Biochemist: The starting design is an antibody Fv against a DUF2171 domain-containing protein.

Target: MVDASQIREHATVVGSDGGHVGTVDHVGKGEIKLTKSDADAGGLHHYIPLDLVIAVEGDQVHLDRSAEEVKKEWSTSGAA

Starting Fv: VH: QVQLVQSGAEVKKPGSSVKVSCKASGYTFTDYIIHWVRQAPGQGLEWMGIIFPATGFAYYNQRFKGRVTITADESTSTAYMELSSLRSEDTAVYYCARQLKGGRAAAYWGQGTLVTVSS VL: DIVMTQTPLSLSVTPGQPASISCRSSQSLVSKYGVMSLHWYLQKPGQSPQLLIYKVSNRFSGVPDRFSGSGSGTDFTLKISRVEAEDVGVYYCMQAFQMPLTFGQGTKLEIK

In silico complex, binder last:
Amino acid sequence: MVDASQIREHATVVGSDGGHVGTVDHVGKGEIKLTKSDADAGGLHHYIPLDLVIAVEGDQVHLDRSAEEVKKEWSTSGAA
Amino acid sequence: QVQLVQSGAEVKKPGSSVKVSCKASGYTFTDYIIHWVRQAPGQGLEWMGIIFPATGFAYYNQRFKGRVTITADESTSTAYMELSSLRSEDTAVYYCARQLKGGRAAAYWGQGTLVTVSS
Amino acid sequence: DIVMTQTPLSLSVTPGQPASISCRSSQSLVSKYGVMSLHWYLQKPGQSPQLLIYKVSNRFSGVPDRFSGSGSGTDFTLKISRVEAEDVGVYYCMQAFQMPLTFGQGTKLEIK
């Protein structure tokens, strides 16, 4: 599992297919919180498990599945 | 009918390089991560790294840092693994494998490419 | 690196009898969300590895139901309820919880 400190605010999150998932707001509680201002966000923060991150390359976060698959699992409620 | 077909066996001298190809068919090449795994004769499996074909991003096992390069060519649906500065302990069968849609389970394997390093 | 330790390293089984293979990780493979990325492979003689079980207990397509997986945390088990001649080969567990991905040493299954 990637160290949360490697993921910078404003980093781009992409699926394994290069598809856009979102933009990092912050990382906490084992999750990445995505900005609500992102074009794909529909005005809501979305949360994805840090477990999906396979690697971080500069300001780009690479997930282990396609953007479409990620969006089937993502939440608008963070961890309790 | 996912298929991964690898290039043929190679015999190399120490200090040289080898480039193994892995041609994918039966699925959308850019949708899935490709893994590279090797197996020395009579030994277990050793993970070498991955390629994200859609972006060209590769991540390597640090054991091979500086000697391995993994690439992908979208136009031919082919992944490549190049290992440089070859030594006799690099003699192995080299496999490519495509993972499952969700997760990191290598599900579809190429037939393997034997690389023999000898003087 | 997460070390994966398999036991036994070799076993010889009479056809029709059960077999059990253990895999232990040097650290827990359970994510915060309960996901366990522990997979099992079979490599038959002269062949490439083939996926048997993914995420502890899910049989891959085409794998007979005599194969089952279980476990949690650091201790995982592959069971074959009735060994057949075609089950001969080397079994590997693999963790995909963190990079680098690592395999167990392998367990060779032979027919008595």
């Amino acid at each position: 599992m990637v160290d949360a400190s490697q993921i910078r605010e404003h980093a781009t999150v992409v699926g394994s297919d290069g598809g856009h998932v979102g933009t990092v707001d912050h990382v906490g509680k084992g999750e990445i919180k995505l900005t609500k201002s992102d074009a794909d966000a529909g005005g809501l923060h979305h949360y994805i498990p840090l477990d999906l991150v396979i690697a971080v390359e500069g300001d780009q976060v690479h997930l282990d599945r396609s953007a479409e698959e990620v969006k089937k699992e993502w939440s608008t409620s963070g961890a309790a | 009918q996912v298929q991964l077909v690898q290039s043929g066996a190679e015999v190399k001298k120490p200090g040289s390089s080898v480039k193994v190809s892995c041609k994918a068919s039966g699925y959308t090449f850019t949708d899935y991560i490709i893994h590279w795994v090797r197996q020395a004769p009579g030994q277990g499996l050793e993970w070498m790294g991955i390629i994200f074909p859609a972006t060209g991003f590769a991540y390597y096992n640090q054991r091979f840092k500086g000697r391995v390069t993994i690439t992908a060519d979208e136009s031919t649906s082919t992944a490549y693994m190049e290992l440089s500065s070859l030594r006799s302990e690099d003699t192995a069968v080299y496999y490519c494998a495509r993972q499952l849609k969700g997760g990191r389970a290598a599900a579809y394997w190429g037939q393997g490419t034997l690389v023999t390093v000898s003087s | 690196d997460i070390v994966m330790t398999q036991t036994p390293l070799s076993l010889s089984v009479t056809p029709g009898q059960p077999a059990s293979i253990s895999c232990r990780s040097s650290q827990s493979l359970v994510s915060k969300y309960g996901v366990m990325s522990l997979h099992w492979y079979l490599q038959k003689p002269g062949q490439s590895p083939q996926l048997l079980i993914y995420k502890v207990s899910n049989r891959f397509s085409g794998v007979p139901d005599r194969f089952s997986g279980s476990g949690s945390g650091t201790d995982f088990t592959l069971k074959i309820s009735r060994v057949e001649a075609e089950d001969v080969g080397v079994y590997y567990c693999m963790q995909a919880f963190q990079m680098p991905l690592t395999f167990g040493q392998g367990t060779k299954l032979e027919i008595k």

Numbering runs sequentially along each chain rather than by an antibody scheme. How does it sit?

Structural biologist: Every structure and effect here is a computed prediction, with no binding measured. The VH loops cover target Ser16, Ile54, His62 and Asp64 and reach Glu69. The VL loops meet target Met1, Lys29, Glu31, Pro49, Asp51 and Ile54. Each mutant is compared with the parent sequence, meaning the best design so far.

Biochemist: Is binding lost with histidine in place of VH Phe52?

Structural biologist: Yes, predicted binding declines sharply. In CDR-H2, Phe52 rests against target Ser16, Ile54 and His62. The mutant has no reliable pose, so I can only infer that a smaller, more polar ring covers that patch poorly.

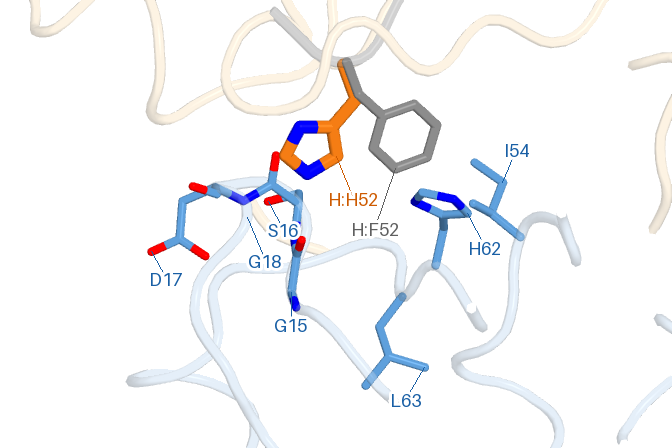
Histidine (orange) in place of VH Phe52 (gray), overlaid on the parent pose, with target Ser16, Ile54 and His62 (blue). In every panel, a dashed line is a polar contact in that particular model; the discussion ignores those that don't recur across predictions.

Biochemist: Does histidine in place of VH Arg104 improve affinity?

Structural biologist: No, predicted affinity drops steeply. This CDR-H3 arginine forms a salt bridge with target Asp64, hydrogen-bonds to the backbone of Asp51 and Val53, and lies against Ile54. The mutant's placement is uncertain, but a short, mostly neutral histidine probably cannot do all that.

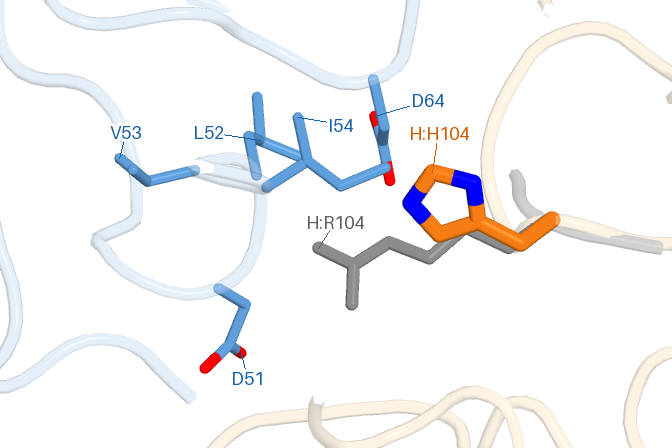
Histidine replacing VH Arg104, overlaid on the parent pose, with target Asp51, Val53, Ile54 and Asp64.

Biochemist: Does the Fv bind better with asparagine in place of VH Ile33?

Structural biologist: No, it is predicted to bind much worse, with no dependable pose. Ile33, in CDR-H1, sits against target Ser16 and Asp64. Although both are polar, a branched hydrocarbon may fill the space beside them better than an amide.

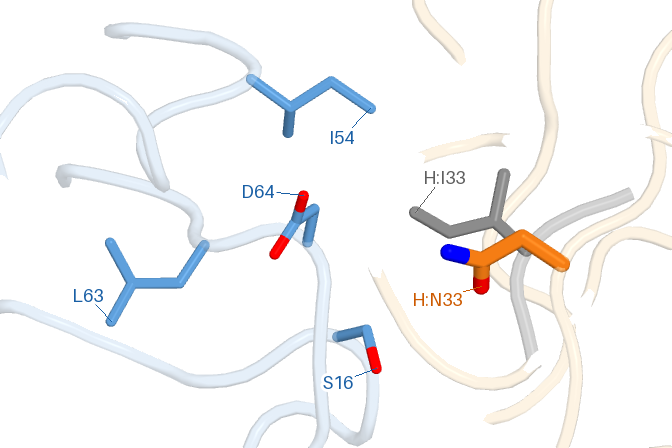
Asparagine replacing VH Ile33, with target Ser16 and Asp64.

Biochemist: Give a verdict on leucine in place of both VH Phe57 and VL Tyr33: tighter, looser or the same?

Structural biologist: Far looser, as modelled. Phe57 covers target Ala55, Glu57 and His62, while Tyr33 hydrogen-bonds to target Glu31 and touches Pro49. Leucine offers neither ring nor hydroxyl, but with paired changes and no trustworthy pose, I cannot divide the blame.

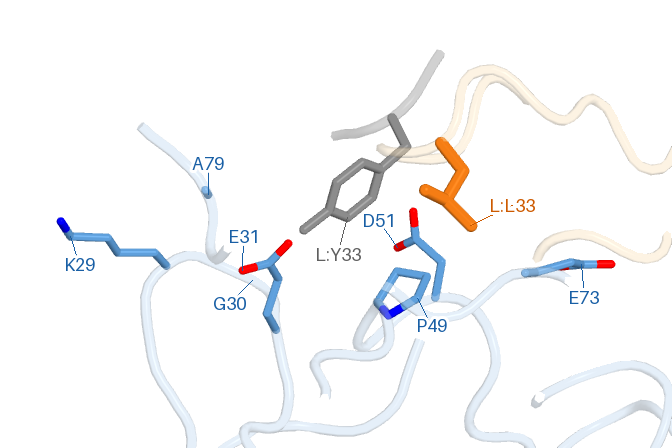
Leucine replacing VL Tyr33, with target Glu31 and Pro49.

Biochemist: Do histidine in place of VH Asp31 and asparagine in place of VH Phe52 make it stick better?

Structural biologist: No, they make predicted binding much worse and leave the pose unresolved. Histidine removes a negative charge near target Asp17, while asparagine gives up the ring against Ile54. The earlier Phe52 mutant makes me suspect the ring, though neither change is isolated here.

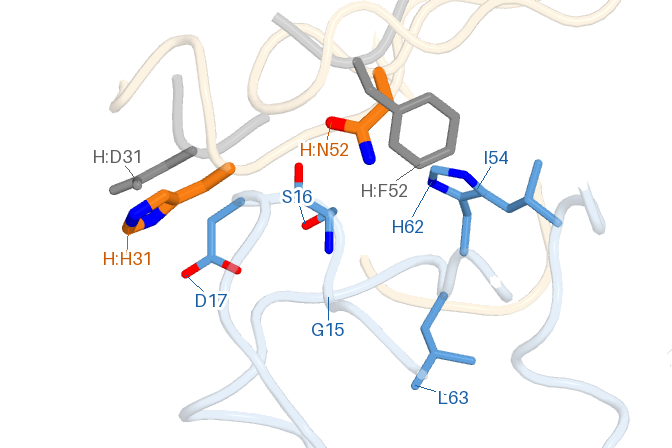
Histidine replacing VH Asp31 and asparagine replacing VH Phe52, with target Asp17, Ile54 and His62.

Biochemist: Is binding lost with arginine in place of VH Ala54?

Structural biologist: Yes, computed binding declines heavily. Ala54 tucks against target Asp17. Arginine might seem a natural partner for that acid, yet no convincing pose emerges; perhaps there is too little room.

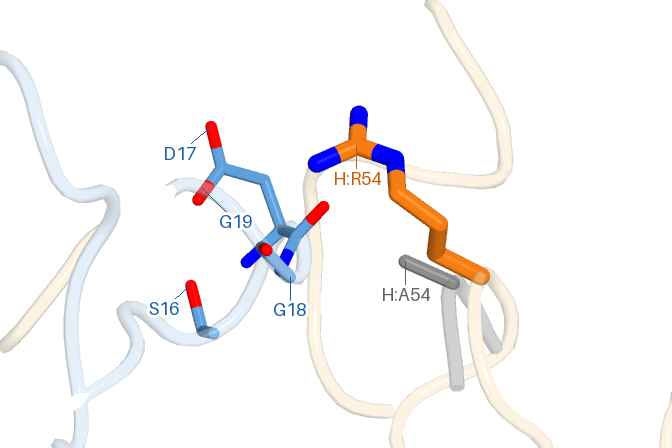
Arginine replacing VH Ala54, overlaid on the parent pose, with target Asp17 and Gly18.

Biochemist: Could you tell me whether lysine in place of VH Ile33 improves affinity?

Structural biologist: No, expected affinity drops a long way. Lysine could in principle pair with target Asp64, which Ile33 touches, but the mutant cannot be placed reliably. As with asparagine, losing a snug nonpolar fit is the likely cost.

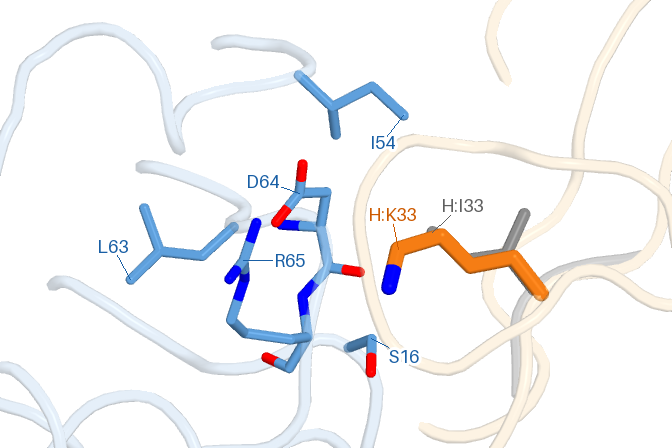
Lysine replacing VH Ile33, overlaid on the parent pose, with target Ser16 and Asp64.

Biochemist: Does it bind better with tyrosine in place of VH Lys101?

Structural biologist: No, far worse in the prediction, without a settled pose. Lys101 forms a salt bridge with Glu69 on a target helix. Tyrosine cannot supply that charge, and its rigid ring may fit poorly.

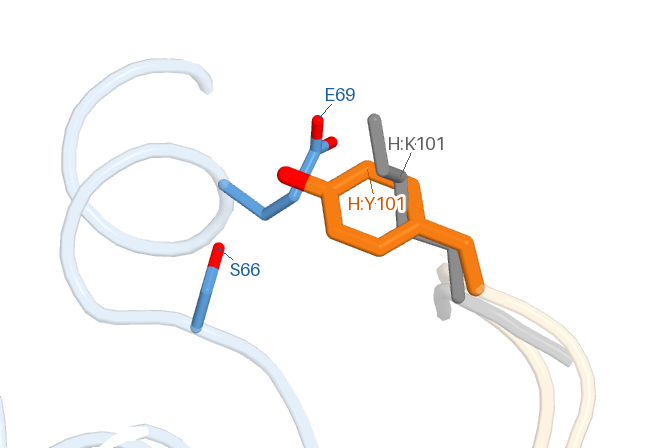
Tyrosine replacing VH Lys101, overlaid on the parent pose, with target Ser66 and Glu69.

Biochemist: Your verdict on tyrosine in place of VH Gln99?

Structural biologist: Much looser, by prediction. Gln99 hydrogen-bonds to the backbone of target Asp64. A bulky ring plausibly disrupts that geometry, though the mutant's pose is too uncertain to tell.

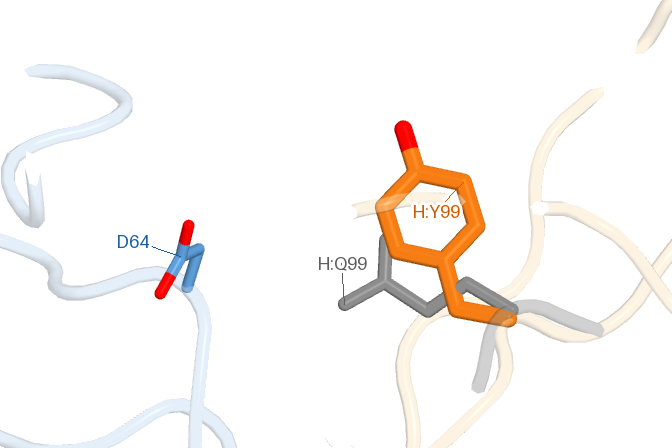
Tyrosine replacing VH Gln99, overlaid on the parent pose, with target Asp64.

Biochemist: In your view, does histidine in place of VH Ala54 make it stick better?

Structural biologist: No, modelled binding is far worse, with no clear placement. Both arginine and histidine fare badly where alanine meets target Asp17, suggesting that this loop leaves space only for something small.

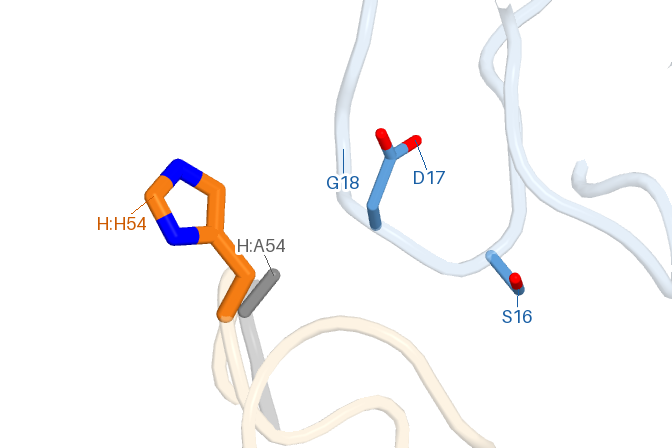
Histidine replacing VH Ala54, with target Ser16, Asp17 and Gly18.

Biochemist: Is binding lost with glycine in place of VH Asp31?

Structural biologist: No, it's predicted to gain. Asp31 sits near target Asp17, acid beside acid, whereas glycine just grazes Ser16 and Asp17. Relief of that repulsion probably explains the gain, even though VH Lys101 now approaches the similarly charged target Lys72. This mutant becomes the parent sequence.

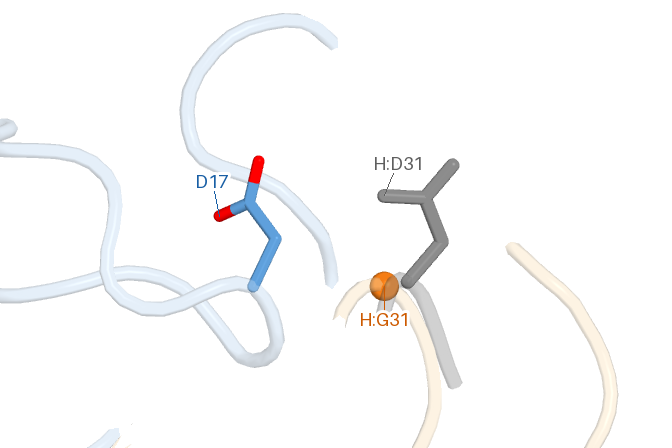
Glycine replacing VH Asp31, with target Asp17.

Biochemist: Do tyrosine in place of VL Lys32 and leucine in place of VL Met99 improve affinity?

Structural biologist: Yes, predicted affinity improves greatly. In the current parent, Lys32 only brushes target Asp51; tyrosine lies against the loop at Lys29 and Gly30, where a neutral ring may suit better than another positive charge. Leu99 keeps methionine's contact with target Ile54, and VL Gln98 gains a hydrogen bond to the backbone of target Met1. Either change could be responsible, and both carry forward.

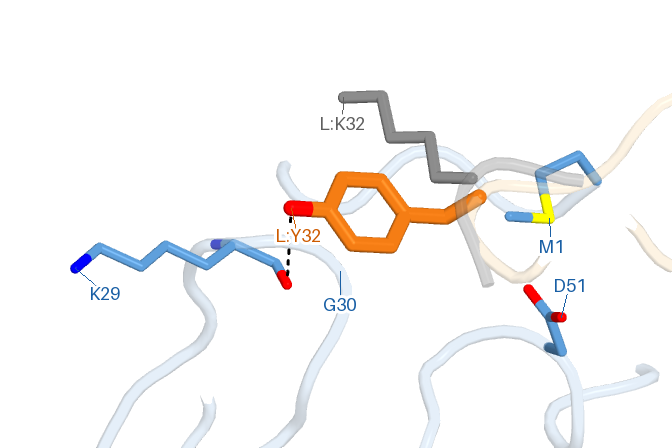
Tyrosine replacing VL Lys32, with target Lys29, Gly30 and Asp51.

Biochemist: Does it bind better with threonine in place of VH Phe57 and arginine in place of VL Tyr33?

Structural biologist: No, about the same, as computed. Threonine keeps only target His62, but VH Tyr59 takes up Ala55 and Glu57 and hydrogen-bonds to His62. Arginine trades tyrosine's hydrogen bond to target Glu31 for a salt bridge, retaining Pro49 and Asp51. Such compensation may be what the leucine pair lacks, although the parents differ. Neither change is kept.

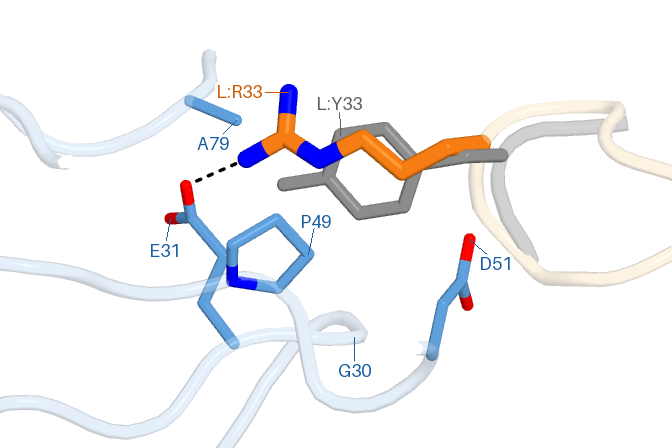
Arginine replacing VL Tyr33, with target Glu31, Pro49 and Asp51.

Biochemist: Phenylalanine in place of VL Leu101: tighter, looser or the same?

Structural biologist: Tighter, in the prediction. This CDR-L3 leucine makes no consistent target contact, while phenylalanine reaches target Ile54, presumably burying more of that hydrophobic side chain. Phe101 joins the parent sequence.

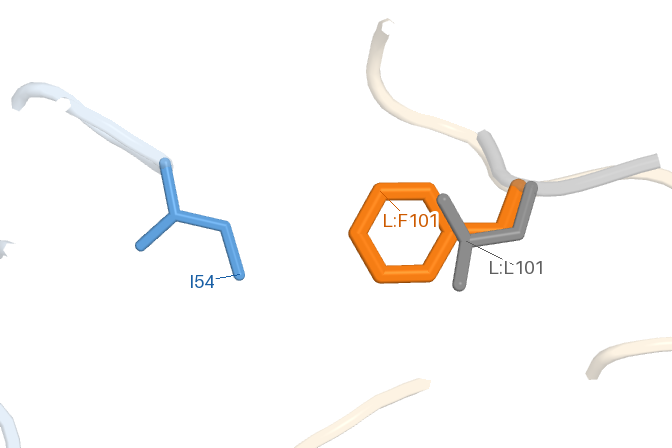
Phenylalanine replacing VL Leu101, with target Ile54.

Biochemist: Does glutamine in place of VL Tyr32 make it stick better?

Structural biologist: No, expected binding stays roughly where it is. Tyrosine's contact with target Lys29 and Gly30 gives way to a hydrogen bond to the Lys29 backbone, and the backbone at VL positions 32 and 33 stops bonding to target Asp51. The exchange seems about even, and Tyr32 stays.

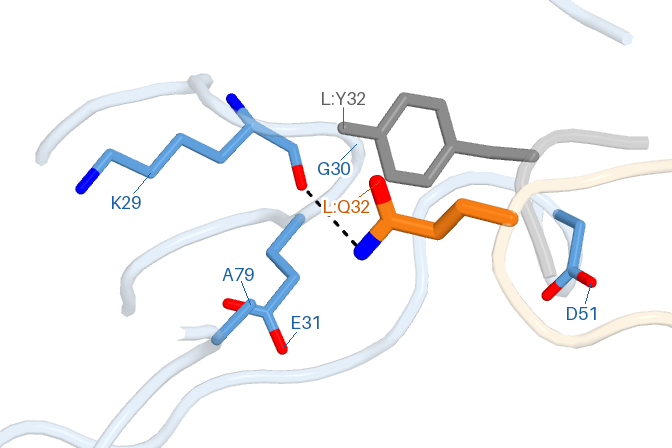
Glutamine replacing VL Tyr32, with target Lys29, Gly30 and Asp51.

Biochemist: Is binding lost with proline in place of VH Gly31 and leucine in place of VH Arg104?

Structural biologist: Yes, predicted binding declines severely. Proline preserves the backbone hydrogen bond that glycine now makes to target Ser16. Leucine still touches target Ile54 and Asp64 but loses arginine's salt bridge and hydrogen bonds. Packing also lapses for VH Ile33, VH Lys101 and VL Ser31. Given the His104 mutant, I suspect the lost arginine, without clearing proline.

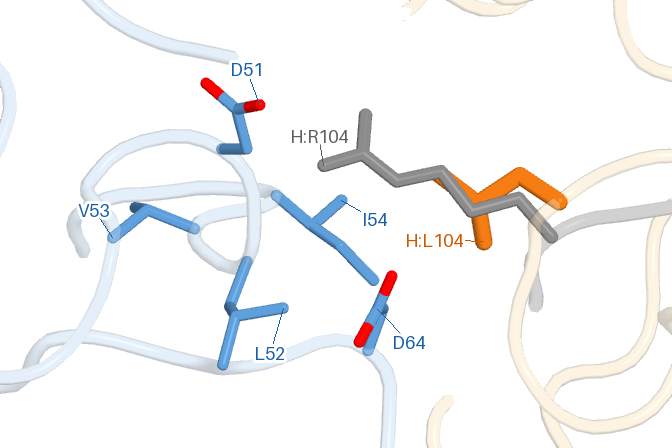
Leucine replacing VH Arg104, with target Asp51, Val53, Ile54 and Asp64.

Biochemist: Which design ranks highest overall?

Structural biologist: The one with VH Gly31 and VL Tyr32, Leu99 and Phe101. It has a confidently modelled interface and is predicted to bind far better than the start.

Its sequence: VH: QVQLVQSGAEVKKPGSSVKVSCKASGYTFTGYIIHWVRQAPGQGLEWMGIIFPATGFAYYNQRFKGRVTITADESTSTAYMELSSLRSEDTAVYYCARQLKGGRAAAYWGQGTLVTVSS VL: DIVMTQTPLSLSVTPGQPASISCRSSQSLVSYYGVMSLHWYLQKPGQSPQLLIYKVSNRFSGVPDRFSGSGSGTDFTLKISRVEAEDVGVYYCMQAFQLPFTFGQGTKLEIK

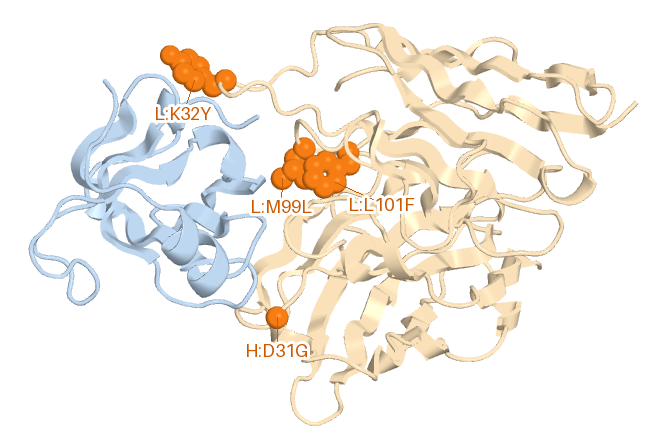
The whole final complex, target pale blue and binder pale orange, with side chains that differ from the start as orange spheres.

Biochemist: What does this target want from a binder?

Structural biologist: The predictions favor hydrophobic cover around target Ile54, especially the rings of VH Phe52 and VL Phe101, alongside VH Arg104 to engage target Asp64 and the backbone of Asp51 and Val53. On VH, they also favor nonpolar Ile33, small Ala54, hydrogen-bonding Gln99 and positive Lys101 facing target Glu69.

VL Tyr32 and Leu99 are favored as a pair, though glutamine also serves at 32, and VH Thr57 with VL Arg33 can stand in for the aromatics there. Avoid an acid at VH 31 beside target Asp17, bulk at VH 54 or 99, polar replacements at VH 33 or 52, and giving up VH Arg104.